Q: The target is the RanBP2-type domain-containing protein from Gammaproteobacteria, and the binder is an 85-residue minibinder.
Target sequence: MELVYSNDQLLMVNHVRNLLESAYIKSELRNEFLGSGAGDLAPLDTWPELWVAVDDVEKAKAVISNMDNESALVWHCKGCDEENPAAFDICWQCEKPKT
Starting binder: QNQFEKQLEKAMDMFRKVQKVEDNTEIIEILDKQLDIIFSALSLMIEIEKKDKKDPKKKDKLEKFFNKNMSELLEKMKSILKKAQ
Every structure and every binding outcome discussed here is computed by a model, not measured in a laboratory. The first mutation is L62M, on the binder's helix 3, where L62 rests against the target's W92. What does it do?

A: Predicted binding is essentially unchanged, so L62 stays. M62 still meets the target's W92 and also reaches F88. Both side chains are nonpolar and similar in size, which probably explains why the swap matters so little.

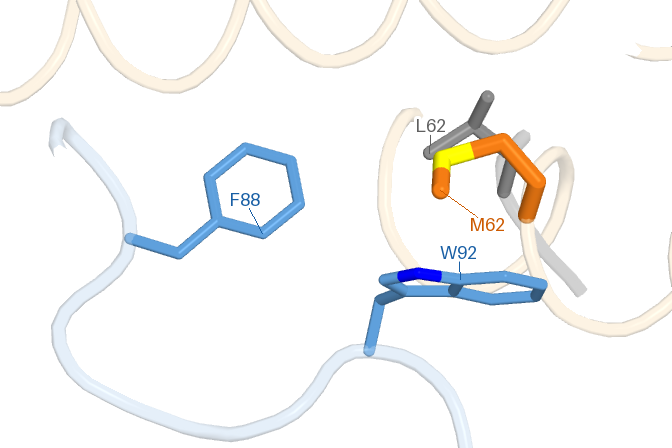
L62M on the binder, with the old side chain in gray, the new one in orange and the target's F88 and W92 in blue. The close-ups each come from a single predicted structure, whose polar contacts are dashed; some don't hold up in repeat predictions, and the text doesn't count them.

Q: Next is L35M, on the binder's helix 2. L35 has only slight contact with the target's N18. How does the mutation compare with the starting design?

A: It is predicted to improve binding, and L35M is carried forward. Yet M35 itself has no lasting contact with the target. The differences lie elsewhere: the binder's E9 now touches L11 and Q19 hydrogen-bonds to S22, while M12 no longer rests on N18. Methionine is more flexible than leucine, so it may let the helices settle differently, but the contacts don't establish that.

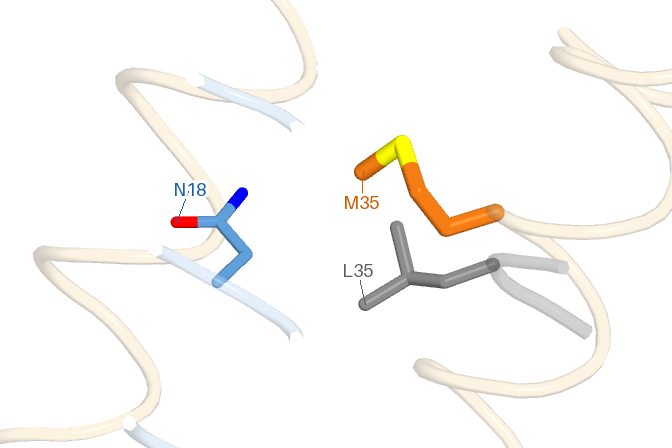
L35M on the binder, shown with the target's N18.

Q: With L35M in place, the next round tests its neighbor on helix 2, D36A. D36 lies at the edge of the interface, lightly touching the target's H15 and A87. What happens when its charge is removed?

A: The mutation is expected to enhance affinity, and D36A joins L35M in the best design so far. A36 keeps only a light contact with A87. One plausible reason is that a small nonpolar side chain suits the space beside that alanine better than a charged one, though contacts this slight are thin evidence.

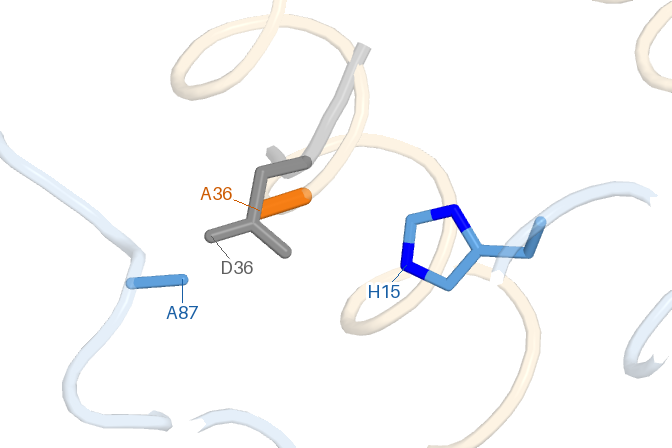
D36A on the binder, shown with the target's H15 and A87.

Q: D32N also changes helix 2. D32 makes a hydrogen bond to the target's S22. Does it need its negative charge?

A: Apparently not: predicted binding holds level, and D32 is kept. N32 also hydrogen-bonds to S22, and the binder's Q19 gains a hydrogen bond to that residue's backbone. Asparagine is nearly the same size as aspartate and still polar, so the hydrogen bond probably matters more here than the charge.

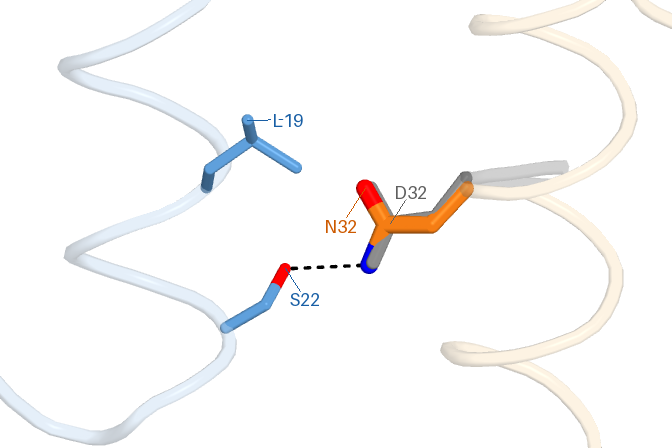
D32N on the binder, shown with the target's L19 and S22.

Q: L62M comes up again, this time in a binder that carries L35M and D36A. L62 still sits on helix 3 against the target's W92. Does the new background alter the result?

A: It doesn't; predicted binding is again about the same, and L62 remains. As before, M62 keeps W92 and adds F88. The extra contact seems to bring no clear benefit, perhaps because one nonpolar side chain is simply replacing another.

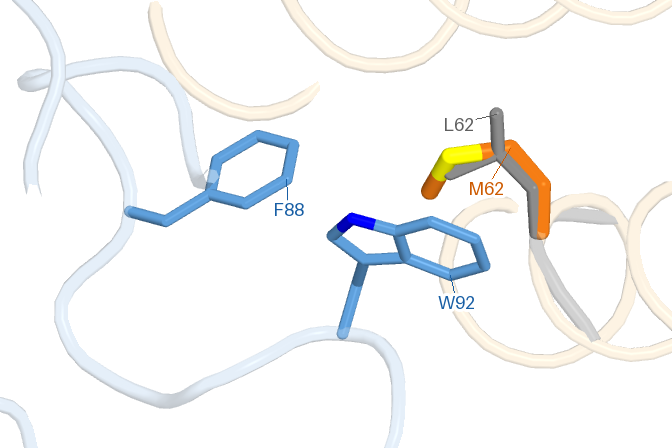
L62M in the binder carrying L35M and D36A, shown with the target's F88 and W92.

Q: The next mutation is I37T, near the middle of helix 2. I37 lies against the target's A87 and F88. Can a smaller, partly polar side chain take over?

A: Predicted affinity barely moves, so I37 stays in the best design so far. T37 still touches F88, and its side chain hydrogen-bonds to the backbone of A87. Elsewhere on the binder, R16 hydrogen-bonds to N18 and K33 forms a salt bridge with D89. These polar contacts may make up for the nonpolar surface that isoleucine provided.

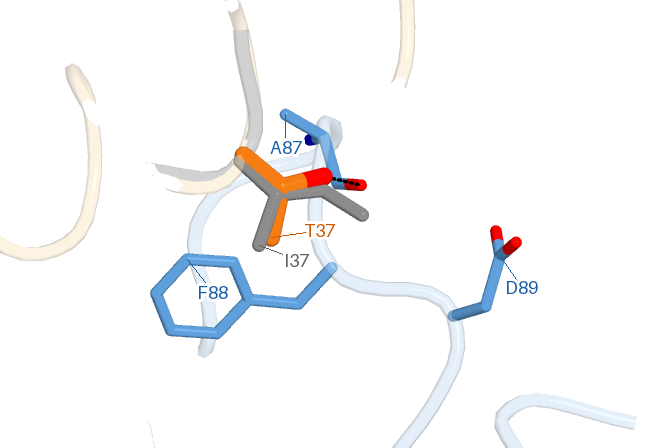
I37T on the binder, shown with the target's A87, F88 and D89.

Q: E5H moves to helix 1, near the start of the binder. E5 makes only a glancing contact with the target's L11. Does histidine do more there?

A: It makes fuller contact with L11, but predicted binding is unchanged and E5 is retained. Histidine's ring offers more surface than glutamate's side chain, yet a single added contact at this outer position probably counts for little.

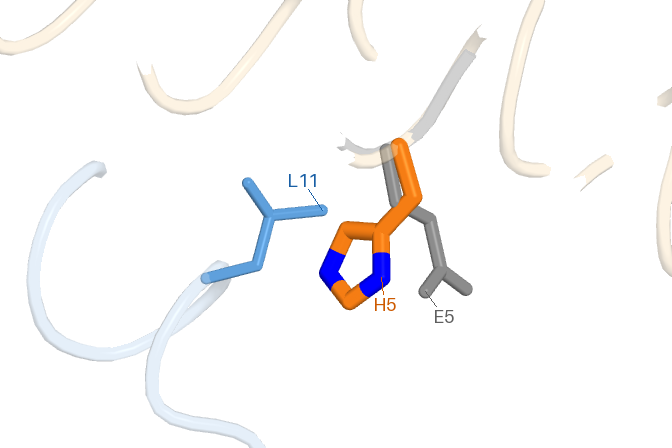
E5H on the binder, shown with the target's L11.

Q: I37Y returns to helix 2, where I37 touches the target's A87 and F88. Threonine made the side chain smaller; what does a large aromatic one do?

A: It is predicted to impair binding severely, so I37 stays. Y37 still meets A87 and gains a hydrogen bond to D89, but its contact with F88 is gone. Tyrosine is much bulkier than isoleucine or threonine, and the likely problem is that this spot has no room for it without giving up F88.

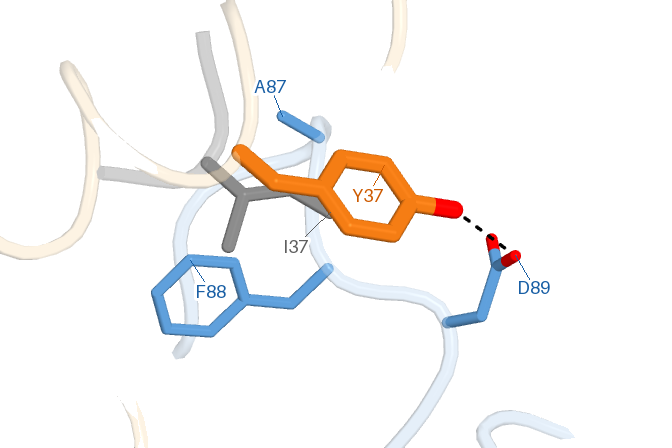
I37Y on the binder, shown with the target's A87, F88 and D89.

Q: In the next round, E9I replaces a charged residue on helix 1 with a nonpolar one. E9 touches the target's L11. Is isoleucine a better partner for that leucine?

A: Not according to the predictions: binding is reduced, and E9 is kept. I9 does still touch L11, E5 now touches it too, and R16 gains a hydrogen bond to N14. Against that, I37 loses its contact with A87. The listed contacts don't account for the drop convincingly, so the cause remains open.

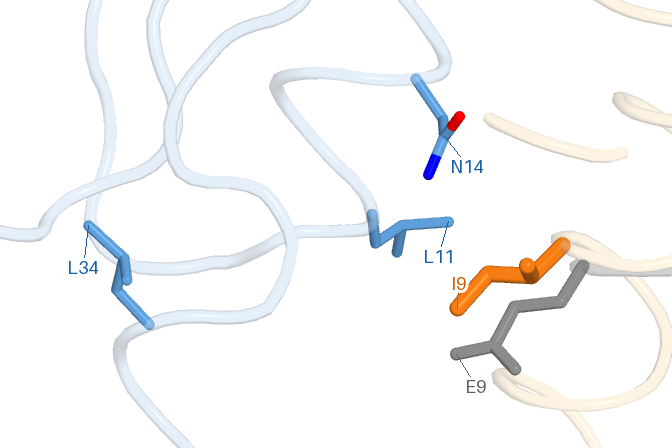
E9I on the binder, shown with the target's L11, N14 and L34.

Q: F65E changes helix 3. F65 sits against three nonpolar target residues, F88, I90 and W92. What if its aromatic ring becomes a negatively charged side chain?

A: Predicted binding falls sharply, and F65 stays. The model doesn't settle on a reliable placement for this variant, so there are no new contacts to interpret. The likely reason is that a charged side chain is a poor substitute for a large nonpolar one among F88, I90 and W92.

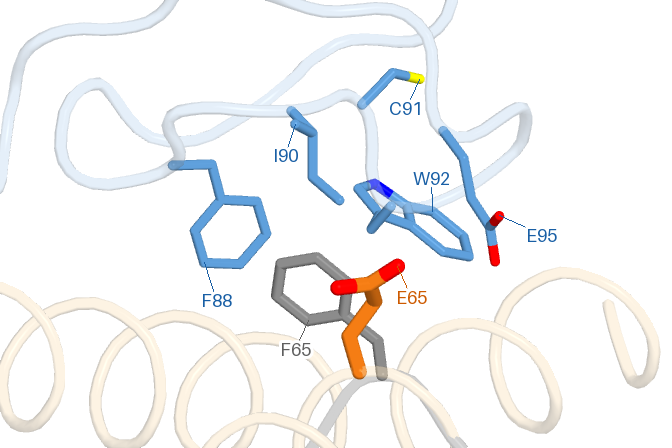
F65E on the binder, with the variant laid onto the earlier design's pose and the target's F88, I90, C91, W92 and E95 drawn.

Q: F65G tests the same helix 3 position by removing the side chain altogether. F65 touches the target's F88, I90 and W92. How much depends on it?

A: A great deal, it seems: the mutation is expected to reduce affinity strongly, and F65 is kept. G65 has only a trace of contact with W92, and the whole binder shifts. E5 then meets L11, A41 meets P85 and L44 meets V74, but F15 loses N18, Q19 loses its hydrogen bond to the backbone of N18, and I37 loses F88. Without a side chain, glycine probably leaves too little nonpolar surface to hold this end in place.

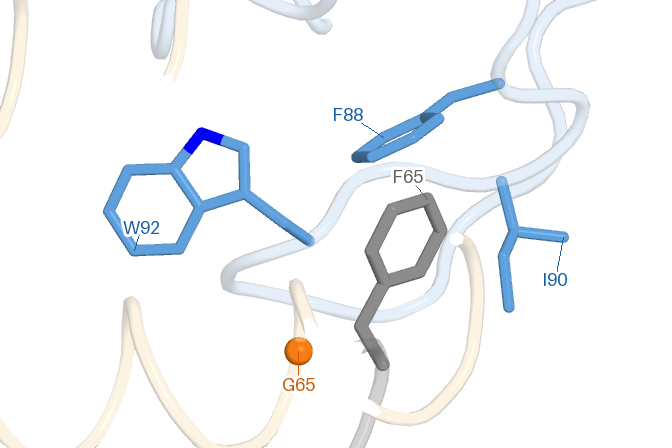
F65G on the binder, shown with the target's F88, I90 and W92.

Q: M12Q turns to helix 1. M12 touches the target's L11, N14 and H15, and its backbone hydrogen-bonds to N18. Can a polar side chain work there?

A: It can, with predicted binding unchanged, though M12 remains in the best design so far. Q12 keeps L11 and N14, loses H15, and adds a side-chain hydrogen bond to the backbone of L11. The hydrogen bond from its own backbone to N18 persists. Elsewhere, E5 gains L11 and I37 loses A87. Glutamine is close to methionine in size, and its new hydrogen bond may offset its poorer nonpolar contact.

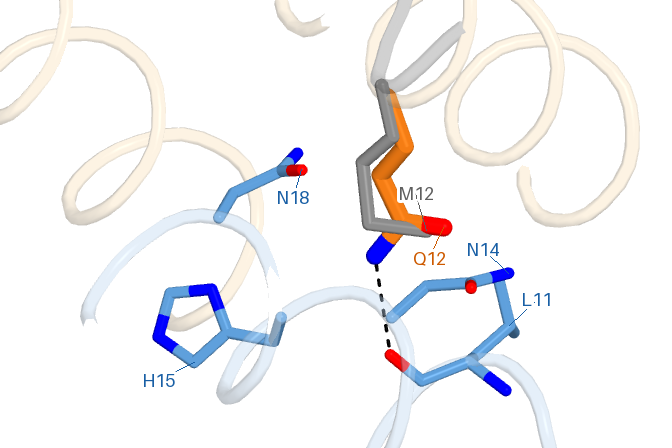
M12Q on the binder, shown with the target's L11, N14, H15 and N18.

Q: Back on helix 3, F65Y keeps the aromatic ring and adds a hydroxyl group. F65 rests against the target's F88, I90 and W92. Is the extra polar group useful?

A: Predicted binding is reduced, so phenylalanine stays. Y65 retains all three contacts and gains a hydrogen bond to D89, while L62 now reaches F88. The contact list alone would suggest a gain; a possible explanation is the cost of placing a polar hydroxyl in largely nonpolar surroundings.

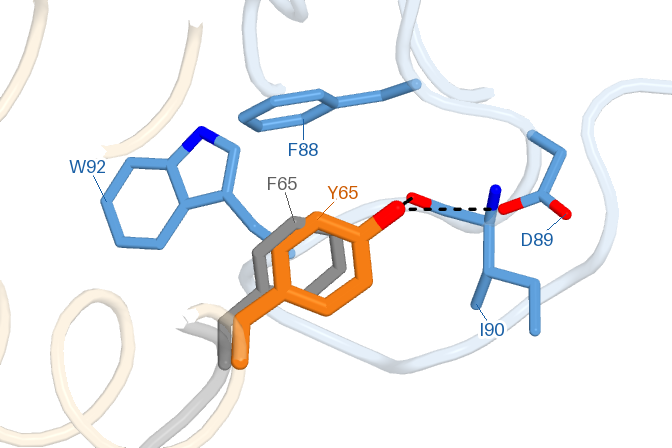
F65Y on the binder, shown with the target's F88, D89, I90 and W92.

Q: L42D places a negative charge on helix 2. L42 has just a faint contact with the target's L11. Does so marginal a position tolerate the change?

A: No, the predicted loss is large, and L42 is retained. D42 has no lasting contact with the target, and the binder shifts as a whole. K33 pairs with D89, M35 meets H15 and L62 meets F88, but M12 loses N14 and H15, and F15 loses N18. Exchanging a nonpolar side chain for a charged one probably disturbs the way the binder sits, which matters more than the small contact L42 made.

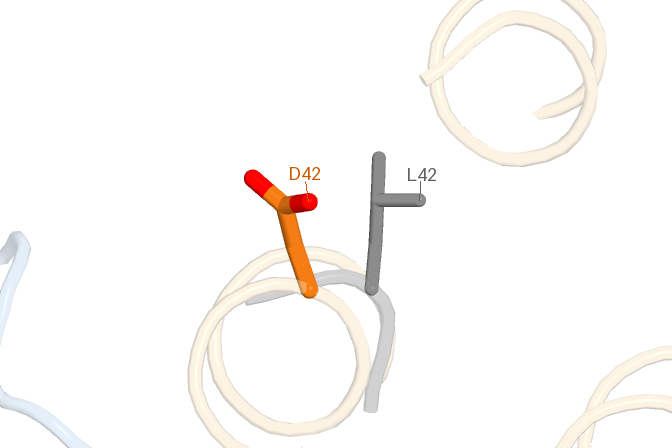
L42D on the binder, with the old binder laid onto the new pose and no target residue close enough to be drawn.

Q: M12L revisits helix 1. M12 touches the target's L11, N14 and H15, with its backbone hydrogen-bonded to N18. What does leucine change?

A: It is predicted to improve binding, and M12L is carried forward with L35M and D36A. L12 keeps every one of those contacts, including the backbone hydrogen bond, and E5 now touches L11. Leucine is nonpolar like methionine but less flexible, so it may hold the same contacts at less cost. That is only an inference, since the contacts themselves hardly differ.

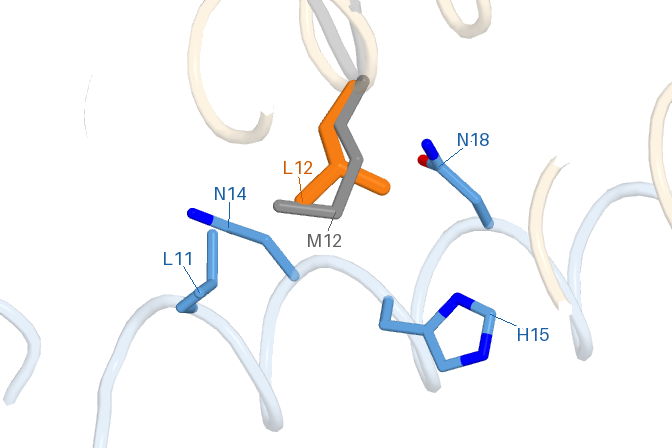
M12L on the binder, shown with the target's L11, N14, H15 and N18.

Q: F65L is the next mutation on helix 3, where F65 touches the target's F88, I90 and W92. Is the aromatic ring essential?

A: Seemingly not, as predicted affinity stays about level; F65 is kept all the same. L65 touches F88 but loses I90 and W92, and I28 loses its contact with S22. Leucine is smaller yet still nonpolar, which may be enough to preserve the prediction despite the lost contacts.

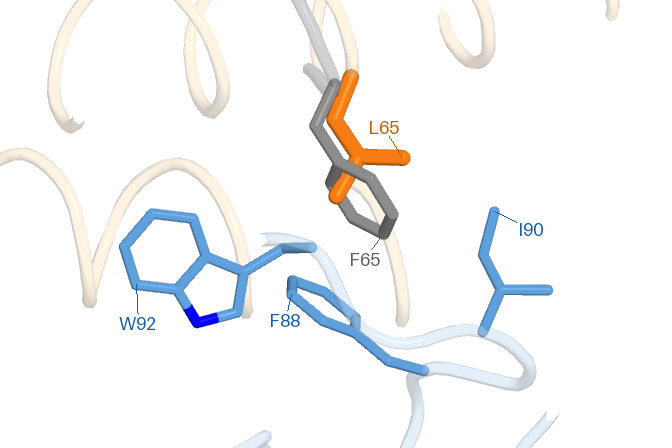
F65L on the binder, shown with the target's F88, I90 and W92.

Q: S40E puts a longer, charged side chain on helix 2. S40 touches the target's P85 and F88. Does the added reach help?

A: It brings new contacts but no predicted change in binding, so S40 remains. E40 still meets P85 and F88, and it also touches and hydrogen-bonds to S71. The gain at S71 may be offset by placing a charge beside nonpolar P85 and F88.

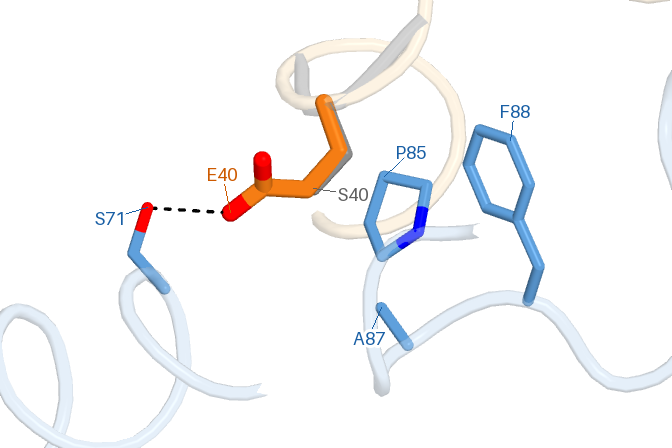
S40E on the binder, shown with the target's S71, P85, A87 and F88.

Q: Which design is the best overall, and how does it differ from the start?

A: It is the one carrying L35M, D36A and M12L, and its predicted binding is far better than that of the starting design.
Final binder: QNQFEKQLEKALDMFRKVQKVEDNTEIIEILDKQMAIIFSALSLMIEIEKKDKKDPKKKDKLEKFFNKNMSELLEKMKSILKKAQ

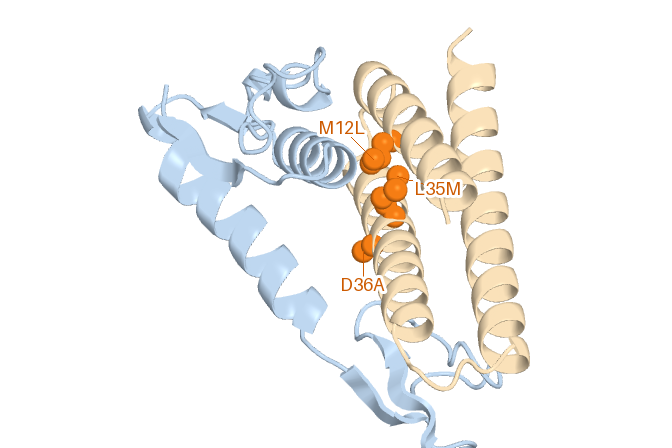
The whole final complex, with the target in pale blue, the binder in pale orange and the side chains that differ from the start as orange spheres.

Q: What does this target want from a binder?

A: The predictions favor a nonpolar side chain at position 65, facing the target's F88, I90 and W92. Phenylalanine and leucine rank alike there, tyrosine is worse, and glutamate and glycine are far worse. Position 62, beside W92, accepts leucine or methionine.

On helix 2, position 37 needs a modest side chain against A87 and F88: isoleucine and threonine both serve, but bulky tyrosine does not. Position 42 should stay nonpolar, because aspartate there is very costly. Position 32 calls for a polar side chain that can hydrogen-bond to S22, charged or not. Position 40 tolerates serine or glutamate.

On helix 1, leucine is favored at position 12, against L11, N14 and H15, with methionine and glutamine level behind it. Glutamate is preferred to isoleucine at position 9, while position 5 accepts glutamate or histidine.

L35M and D36A each help in the predictions, but their contacts don't firmly show why. Above all, avoid putting a charge at 65 or 42, and don't take an added contact or hydrogen bond as proof of tighter binding: I37Y and F65Y each gain a hydrogen bond and are still predicted to bind less well.